# Fitting a nanobody to a helix-turn-helix protein

How does a binder grip a surface that mixes charged side chains, exposed backbone and greasy patches? Polar groups that give up their water need new partners, while nonpolar ones need a matching shape. The target here, a helix-turn-helix (HTH) domain-containing protein from Bacillales, poses both problems to a 126-residue nanobody.

Target sequence: MSKIIFTEFQQKQLEANPNVLKVSDRSITYSPAFKVAAVKENLNGKGPYQIFTEHGFDVSIIGEKKPKQCVKRWRDTFQKYGE

Starting nanobody: EVQLVESGGGVVQPGGSLRLSCAASGFTYDDYKDYWYRQAAGIERELIASISERGNTYYVDSVKGRFTISRDNSENTMYLQMNSLRAEDTGLYYCARIVITEETEGSFNPGAGEYWGQGTLVTVSS

Predicted starting complex, target first:
């Protein structure tokens, strides 16, 4: 389990990303549109790391494993319920 | 009733300035993020700027340094100050707000929590 705590500076950087709705020192709330786009791009063959970097995320800030974890979780939910 | 209403569009010469307003009404005590988009004829709607509730901003490269997004909480109004306008800035400008709730956080509906204005037209021509 990740124990990443975001500094105020890192929170500011994350909040500037239009795909991020809200940030605490321990969590990120992603927009529904980004989550859907990420799943669709992944199902079309794009890797989680590439998806996040192309959408402006710095994986060194959010954690190297975060893209894969997020996309897997979102994909599993999306495929179970559809859109 | 929840509304976003844009105003301030008009015709301006290249190099000129405009200030767009987005008045928000009917929103209660919620967390949110605000956005400006624009749409030129024949092109998909383009995100140009956003501002978080805490005031952290984003700008697309084509407007960075020329446009400034801001918010006046006492008037529930978001602004887009547009300077050094160019012909390619011509288009219909929309404000949008995404409200953050339990429903939004759990949703895979890309429009969840989204509210849009009707748009205000900006024309940059001689």
């Amino acid at each position: 389990m990740s124990k990443i705590i975001f500094t105020e500076f890192q929170q500011k950087q994350l909040e500037a990303n239009p795909n991020v709705l809200k940030v605490s020192d321990r969590s990120i709330t992603y927009s529904p549109a980004f989550k859907v786009a990420a799943v669709k791009e992944n199902l079309n063959g794009k890797g989680p790391y590439q998806i996040f970097t192309e959408h402006g995320f710095d994986v060194s800030i959010i954690g190297e494993k975060k893209p894969k974890q997020c996309v897997k979780r979102w994909r599993d939910t999306f495929q179970k319920y559809g859109e | 009733e929840v509304q976003l209403v844009e105003s301030g569009g008009g015709v301006v010469q290249p190099g000129g300035s405009l200030r767009l307003s987005c008045a928000a009404s009917g929103f209660t005590y919620d967390d949110y993020k605000d956005y400006w988009y624009r749409q030129a004829a024949g092109i998909e709607r383009e995100l140009i700027a956003s501002i978080s509730e805490r005031g952290n901003t984003y700008y697309v490269d084509s407007v960075k340094g020329r446009f400034t997004i801001s918010r006046d909480n006492s008037e529930n109004t978001m602004y887009l100050q547009m300077n050094s306008l160019r012909a390619e800035d011509t288009g219909l400008y929309y404000c949008a707000r995404i409200v953050i709730t339990e429903e939004t956080e759990g949703s895979f509906n890309p429009g969840a929590g989204e509210y849009w204005g009707q748009g205000t037209l900006v024309t940059v021509s001689s």

All structures and binding effects described here come from computation rather than measurement. Residues are numbered sequentially along each chain, not by an antibody scheme. Each variant is compared with the template, meaning the best design so far.

## CDR3 and the edge of CDR2

Would E105H, in the binder's CDR3 loop, help or hurt the interaction? Neither, really, according to the prediction. Like glutamate, histidine rests against target Thr29 and uses its backbone to hydrogen-bond with target Lys35. A backbone bond needs no particular side chain, which may explain the tolerance. The template keeps Glu105.

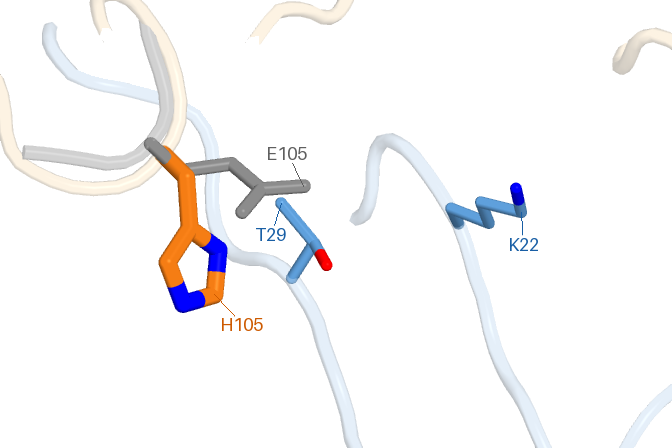
E105H is shown near target Lys22 and Thr29, with the old side chain gray, the new one orange and target residues blue. In every panel, a dashed line is a polar contact in that particular model; only those that persist from model to model count as bonds in the text.

Is F108L, further along CDR3, enhancing, neutral or detrimental for affinity? Neutral, as modelled. Binder Phe108 lies against a largely hydrophobic patch formed by the target's helical residues Lys35, Val36, Trp74, Thr77 and Phe78. Leucine reaches the same residues, suggesting that nonpolar bulk can serve without an aromatic ring. Phe108 stays.

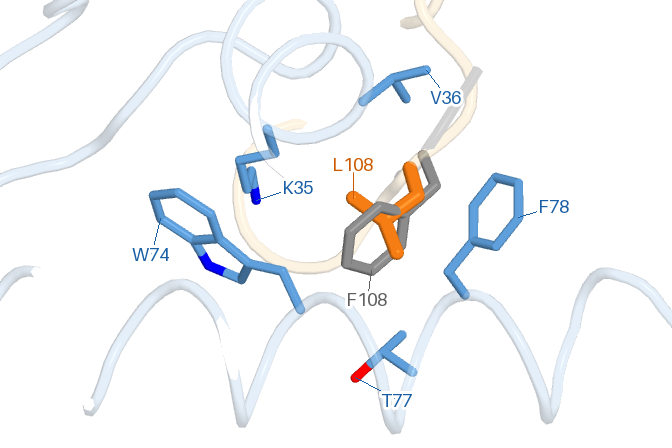
F108L is shown with target Lys35, Val36, Trp74, Thr77 and Phe78.

What's the likely effect of Y58W in CDR2 together with G111D in CDR3? Likely a gain in binding, and both mutations enter the template. Binder Trp58 leans on target Pro18, as tyrosine does, while binder position 111 makes no lasting target contact before or after. The broader ring may cover the proline better, or aspartate may influence the loop's shape, but neither mutation can be credited alone.

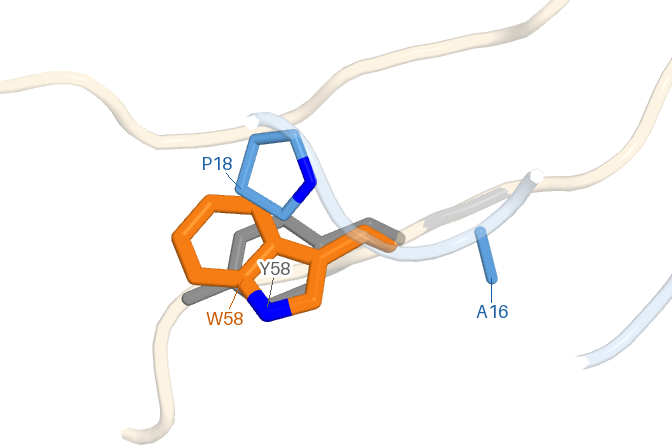
Y58W is shown beside target Ala16 and Pro18.

## Around the target's Lys35

With F108S, does the binder become more or less sticky toward the target? Less sticky, the prediction says, so Phe108 remains. Serine has no stable hold on the hydrophobic patch. Nearby, binder Thr104 loses target Pro32, and binder Glu105 loses target Thr29 and Lys35. Since leucine is tolerated, a sizeable nonpolar side chain probably anchors this stretch of CDR3.

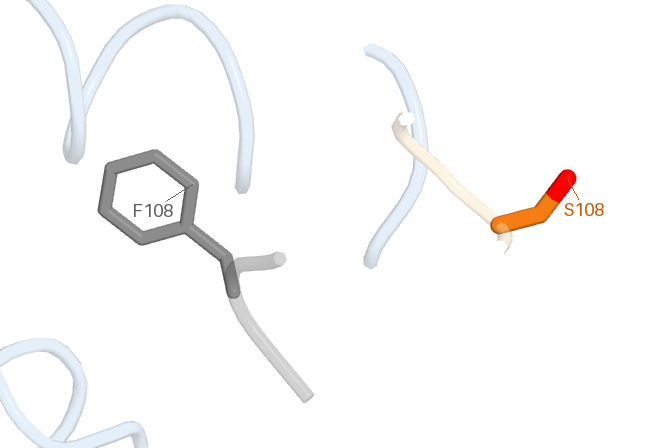
F108S is shown with the old binder laid onto the new pose and no target residue close enough to draw.

Would G106D help or hurt? Neither, in the computed comparison, and the template is unchanged. Glycine and aspartate at this CDR3 position both merely graze target Lys35. Opposite charges might seem a natural match, but no salt bridge appears.

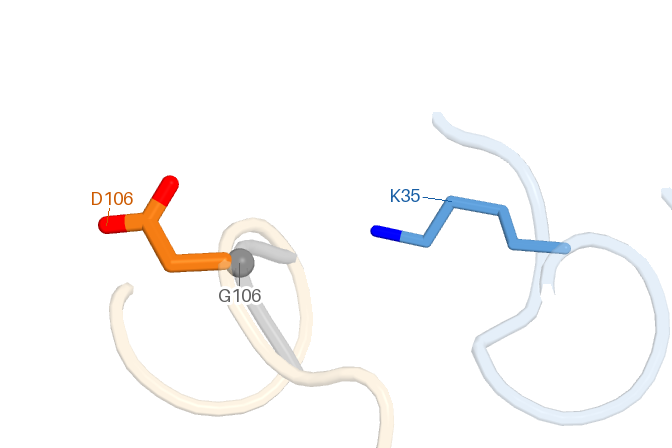
G106D is shown next to target Lys35.

How would you classify E105V: enhancing, neutral or detrimental? Enhancing for predicted affinity, so Val105 joins the template. It preserves the packing against target Thr29 and the backbone bond to target Lys35. Gone are the salt bridge that Glu105 makes with target Lys22 in the outgoing template, and binder Ile100's contact with that lysine.

The contacts alone do not explain the gain. Since histidine brings no benefit, removing the charge seems insufficient; perhaps valine's branched shape steadies the backbone.

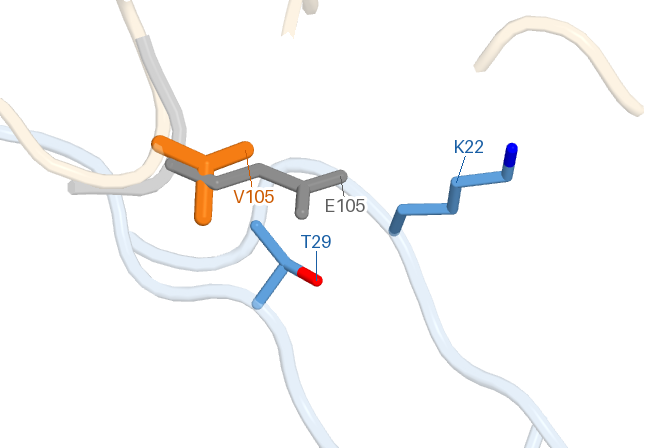
E105V is shown with target Lys22 and Thr29.

## The Glu15 region and the CDR3 patch

What's the likely effect of R54K in CDR2? Likely no real change in binding, so Arg54 stays. This arginine forms a salt bridge with target Glu15 and hydrogen-bonds to the target's Gln11 and Val23 backbone. Lysine retains only packing against Glu15, and binder Ser52 also loses its hydrogen bond to that glutamate. The network apparently matters less than its appearance suggests.

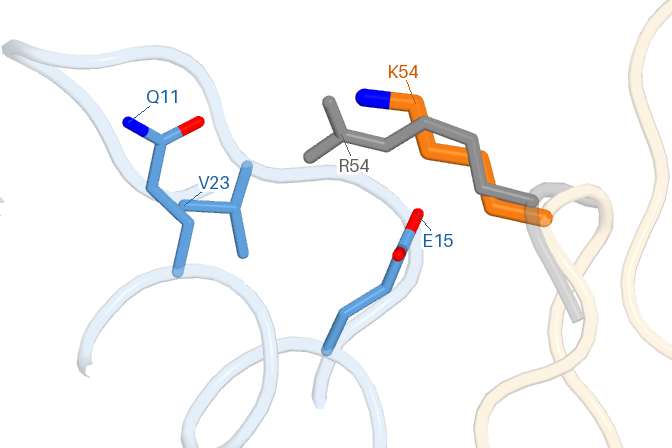
R54K is shown with target Gln11, Glu15 and Val23.

Does K33G, in CDR1, make the binder more or less sticky? Far less sticky, by prediction, and it is not kept. Binder Lys33 hydrogen-bonds to the backbone of target Glu15, Asn17 and Val20, where a helix gives way to a loop. Its positive tip suits the carbonyl oxygens exposed at such a turn, and glycine offers no substitute. The variant cannot be placed reliably on the target, consistent with the loss of an anchor.

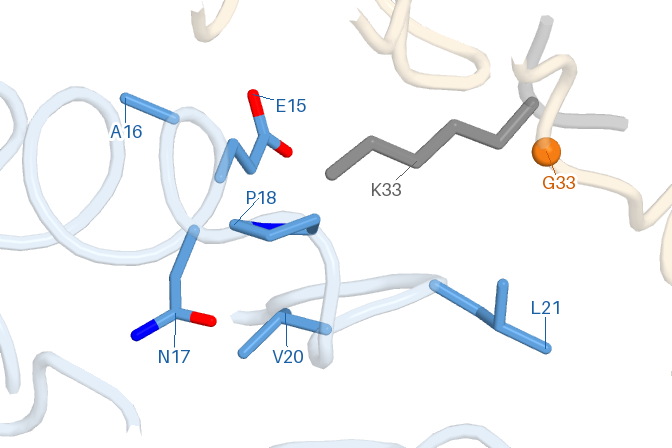
K33G is shown with target Glu15, Ala16, Asn17, Pro18, Val20 and Leu21.

Would R54N help or hurt the interaction? Neither, really, as modelled, and the template keeps arginine. Asparagine touches and hydrogen-bonds to target Glu15, without arginine's salt bridge or longer reach. Binder Ser52 again loses its bond to Glu15, while binder Ile100 picks up target Lys22. A positive charge seems optional at position 54.

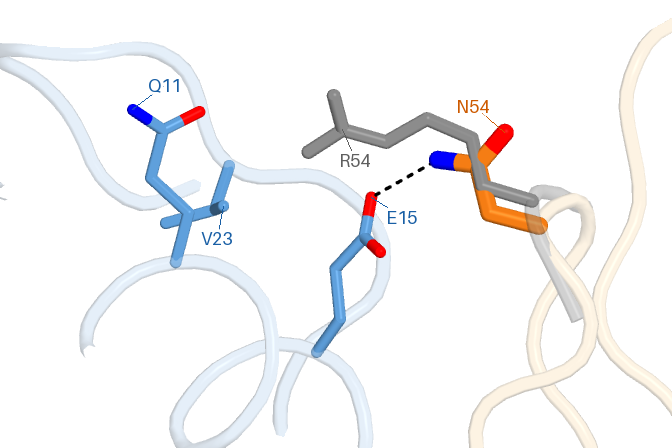
R54N is shown with target Gln11, Glu15 and Val23.

Back in CDR3, is G106N enhancing, neutral or detrimental? Neutral for computed affinity, so Gly106 remains. Asparagine only brushes target Lys35, as glycine and aspartate do. Binder Pro110 gains contact with target Val36, without evident benefit.

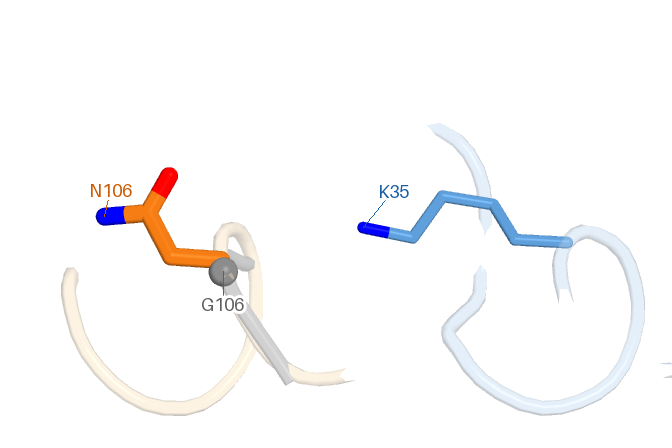
G106N is shown next to target Lys35.

What's the likely effect of pairing S107M with F108T? Likely a large loss in binding, and neither is kept. Binder Met107 lies against target Lys35 and Val36 but lacks serine's backbone bond to Lys35, while binder Thr108 makes no sustained contact with the hydrophobic patch. The binder's Val105 and Pro110 lose target Thr29 and Ala33, respectively, although its Ile100 gains target Lys22. The resemblance to F108S implicates position 108, but methionine's share is unknown.

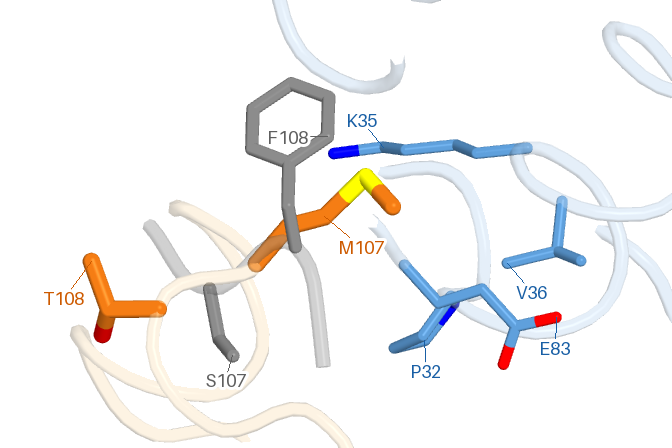
F108T and S107M are shown near target Pro32, Lys35, Val36 and Glu83, with the old binder laid onto the new pose.

## CDR2 along the target's helix and loop

With R54L, does the binder's stickiness rise, fall or hold? It is predicted to fall, so Arg54 stays. Leucine still touches target Glu15, but the binder's Ser52 hydrogen bond and Asn56 packing to that residue disappear. The Ser52 bond is also lost with the tolerated lysine and asparagine, so it is an unlikely explanation by itself. More plausibly, the charged glutamate prefers a polar neighbour to a greasy one.

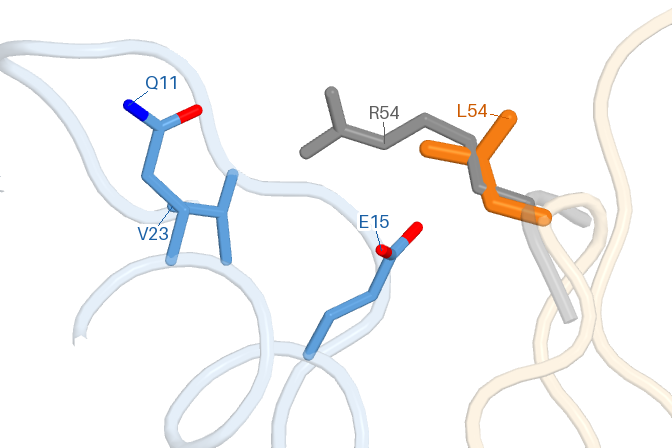
R54L is shown with target Gln11, Glu15 and Val23.

Would S50G help or hurt? It hurts predicted binding, and serine is retained. Binder Ser50 only skims target Ala16 and Pro18, and glycine keeps no regular contact. Target Ala16 also loses binder Asn56 and gains binder Trp58. These small shifts offer no clear explanation, though glycine may loosen the base of CDR2.

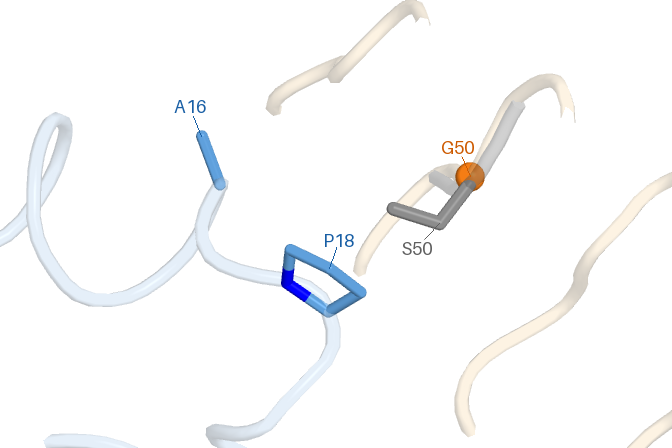
S50G is shown beside target Ala16 and Pro18.

Is W58Y combined with N109E enhancing, neutral or detrimental? Strongly detrimental to modelled affinity, so the template stands. There, binder Trp58 rests on target Pro18 and binder Asn109, in CDR3, grazes target Pro32. The variant has no trustworthy arrangement from which to read contacts. Tyr58 is workable in the starting nanobody, which casts suspicion on Glu109 or the combination, but neither mutation is tested alone.

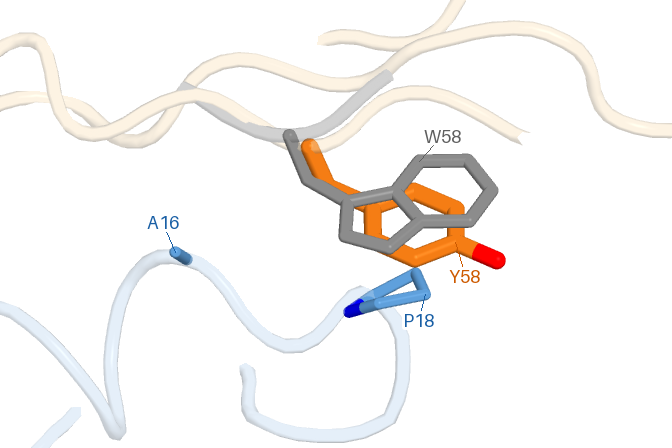
W58Y is shown beside target Ala16 and Pro18.

What's the likely effect of N56Y? Likely a gain in binding, and Tyr56 enters the template. Both side chains lie along the target's Lys12, Glu15 and Ala16, but tyrosine gives up asparagine's hydrogen bond to Glu15. Its broad ring may more than compensate by covering the alanine and the nonpolar stems of the charged residues.

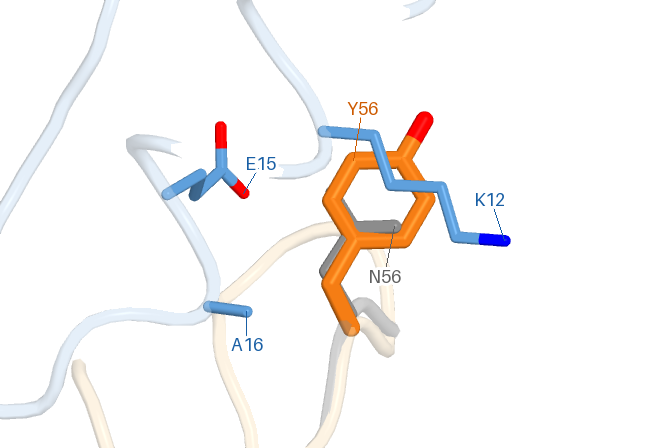
N56Y is shown with target Lys12, Glu15 and Ala16.

With Y56N and N109R together, is the binder more or less sticky? Less sticky, as computed, so neither is adopted. Binder Asn56 recovers its hydrogen bond to target Glu15, while binder Arg54 loses its bond to the target's Val23 backbone. Binder Arg109 keeps a faint contact with target Pro32 but drops the one with target Glu83. Undoing the favorable N56Y probably contributes, and arginine's own effect is unresolved.

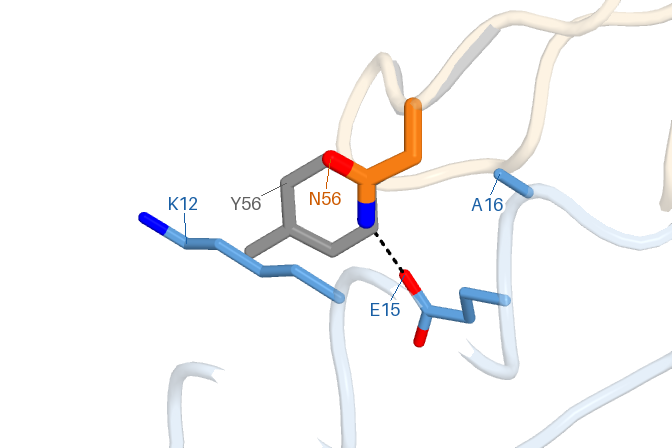
Y56N is shown with target Lys12, Glu15 and Ala16.

## The whole interface

The best design overall carries N56Y, Y58W, E105V and G111D, and is predicted to bind far better than the starting nanobody, with a confidently modelled interface.

Its sequence: EVQLVESGGGVVQPGGSLRLSCAASGFTYDDYKDYWYRQAAGIERELIASISERGYTWYVDSVKGRFTISRDNSENTMYLQMNSLRAEDTGLYYCARIVITEETVGSFNPDAGEYWGQGTLVTVSS

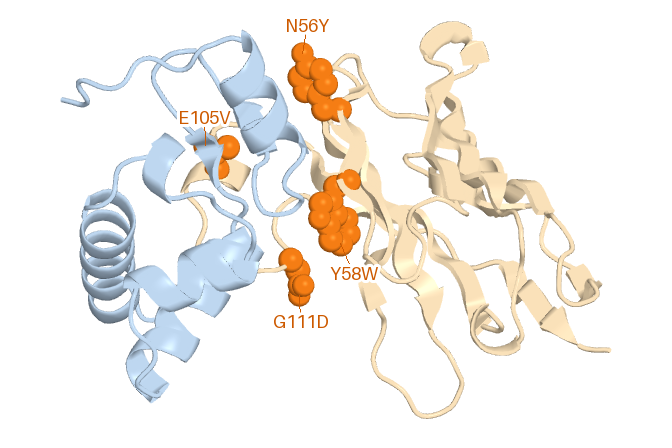
The whole final complex is shown with the target pale blue, the binder pale orange and side chains that differ from the start as orange spheres.

What, then, does this target want? The predictions favor two anchors on the binder: Lys33, bonding to the target backbone at Glu15, Asn17 and Val20, and a bulky hydrophobic residue at 108, phenylalanine or leucine, against the patch around target Trp74.

Around these, they favor tyrosine at binder position 56 along the target's helix, valine at 105 against target Thr29, and tryptophan at 58 over target Pro18, although the tryptophan's benefit is seen only together with Asp111. Position 54 should stay polar beside target Glu15, while 106 accepts glycine, aspartate or asparagine.

They argue against glycine at binder positions 33 and 50, a small polar residue at 108, leucine at 54, and the pairing of Tyr58 with Glu109.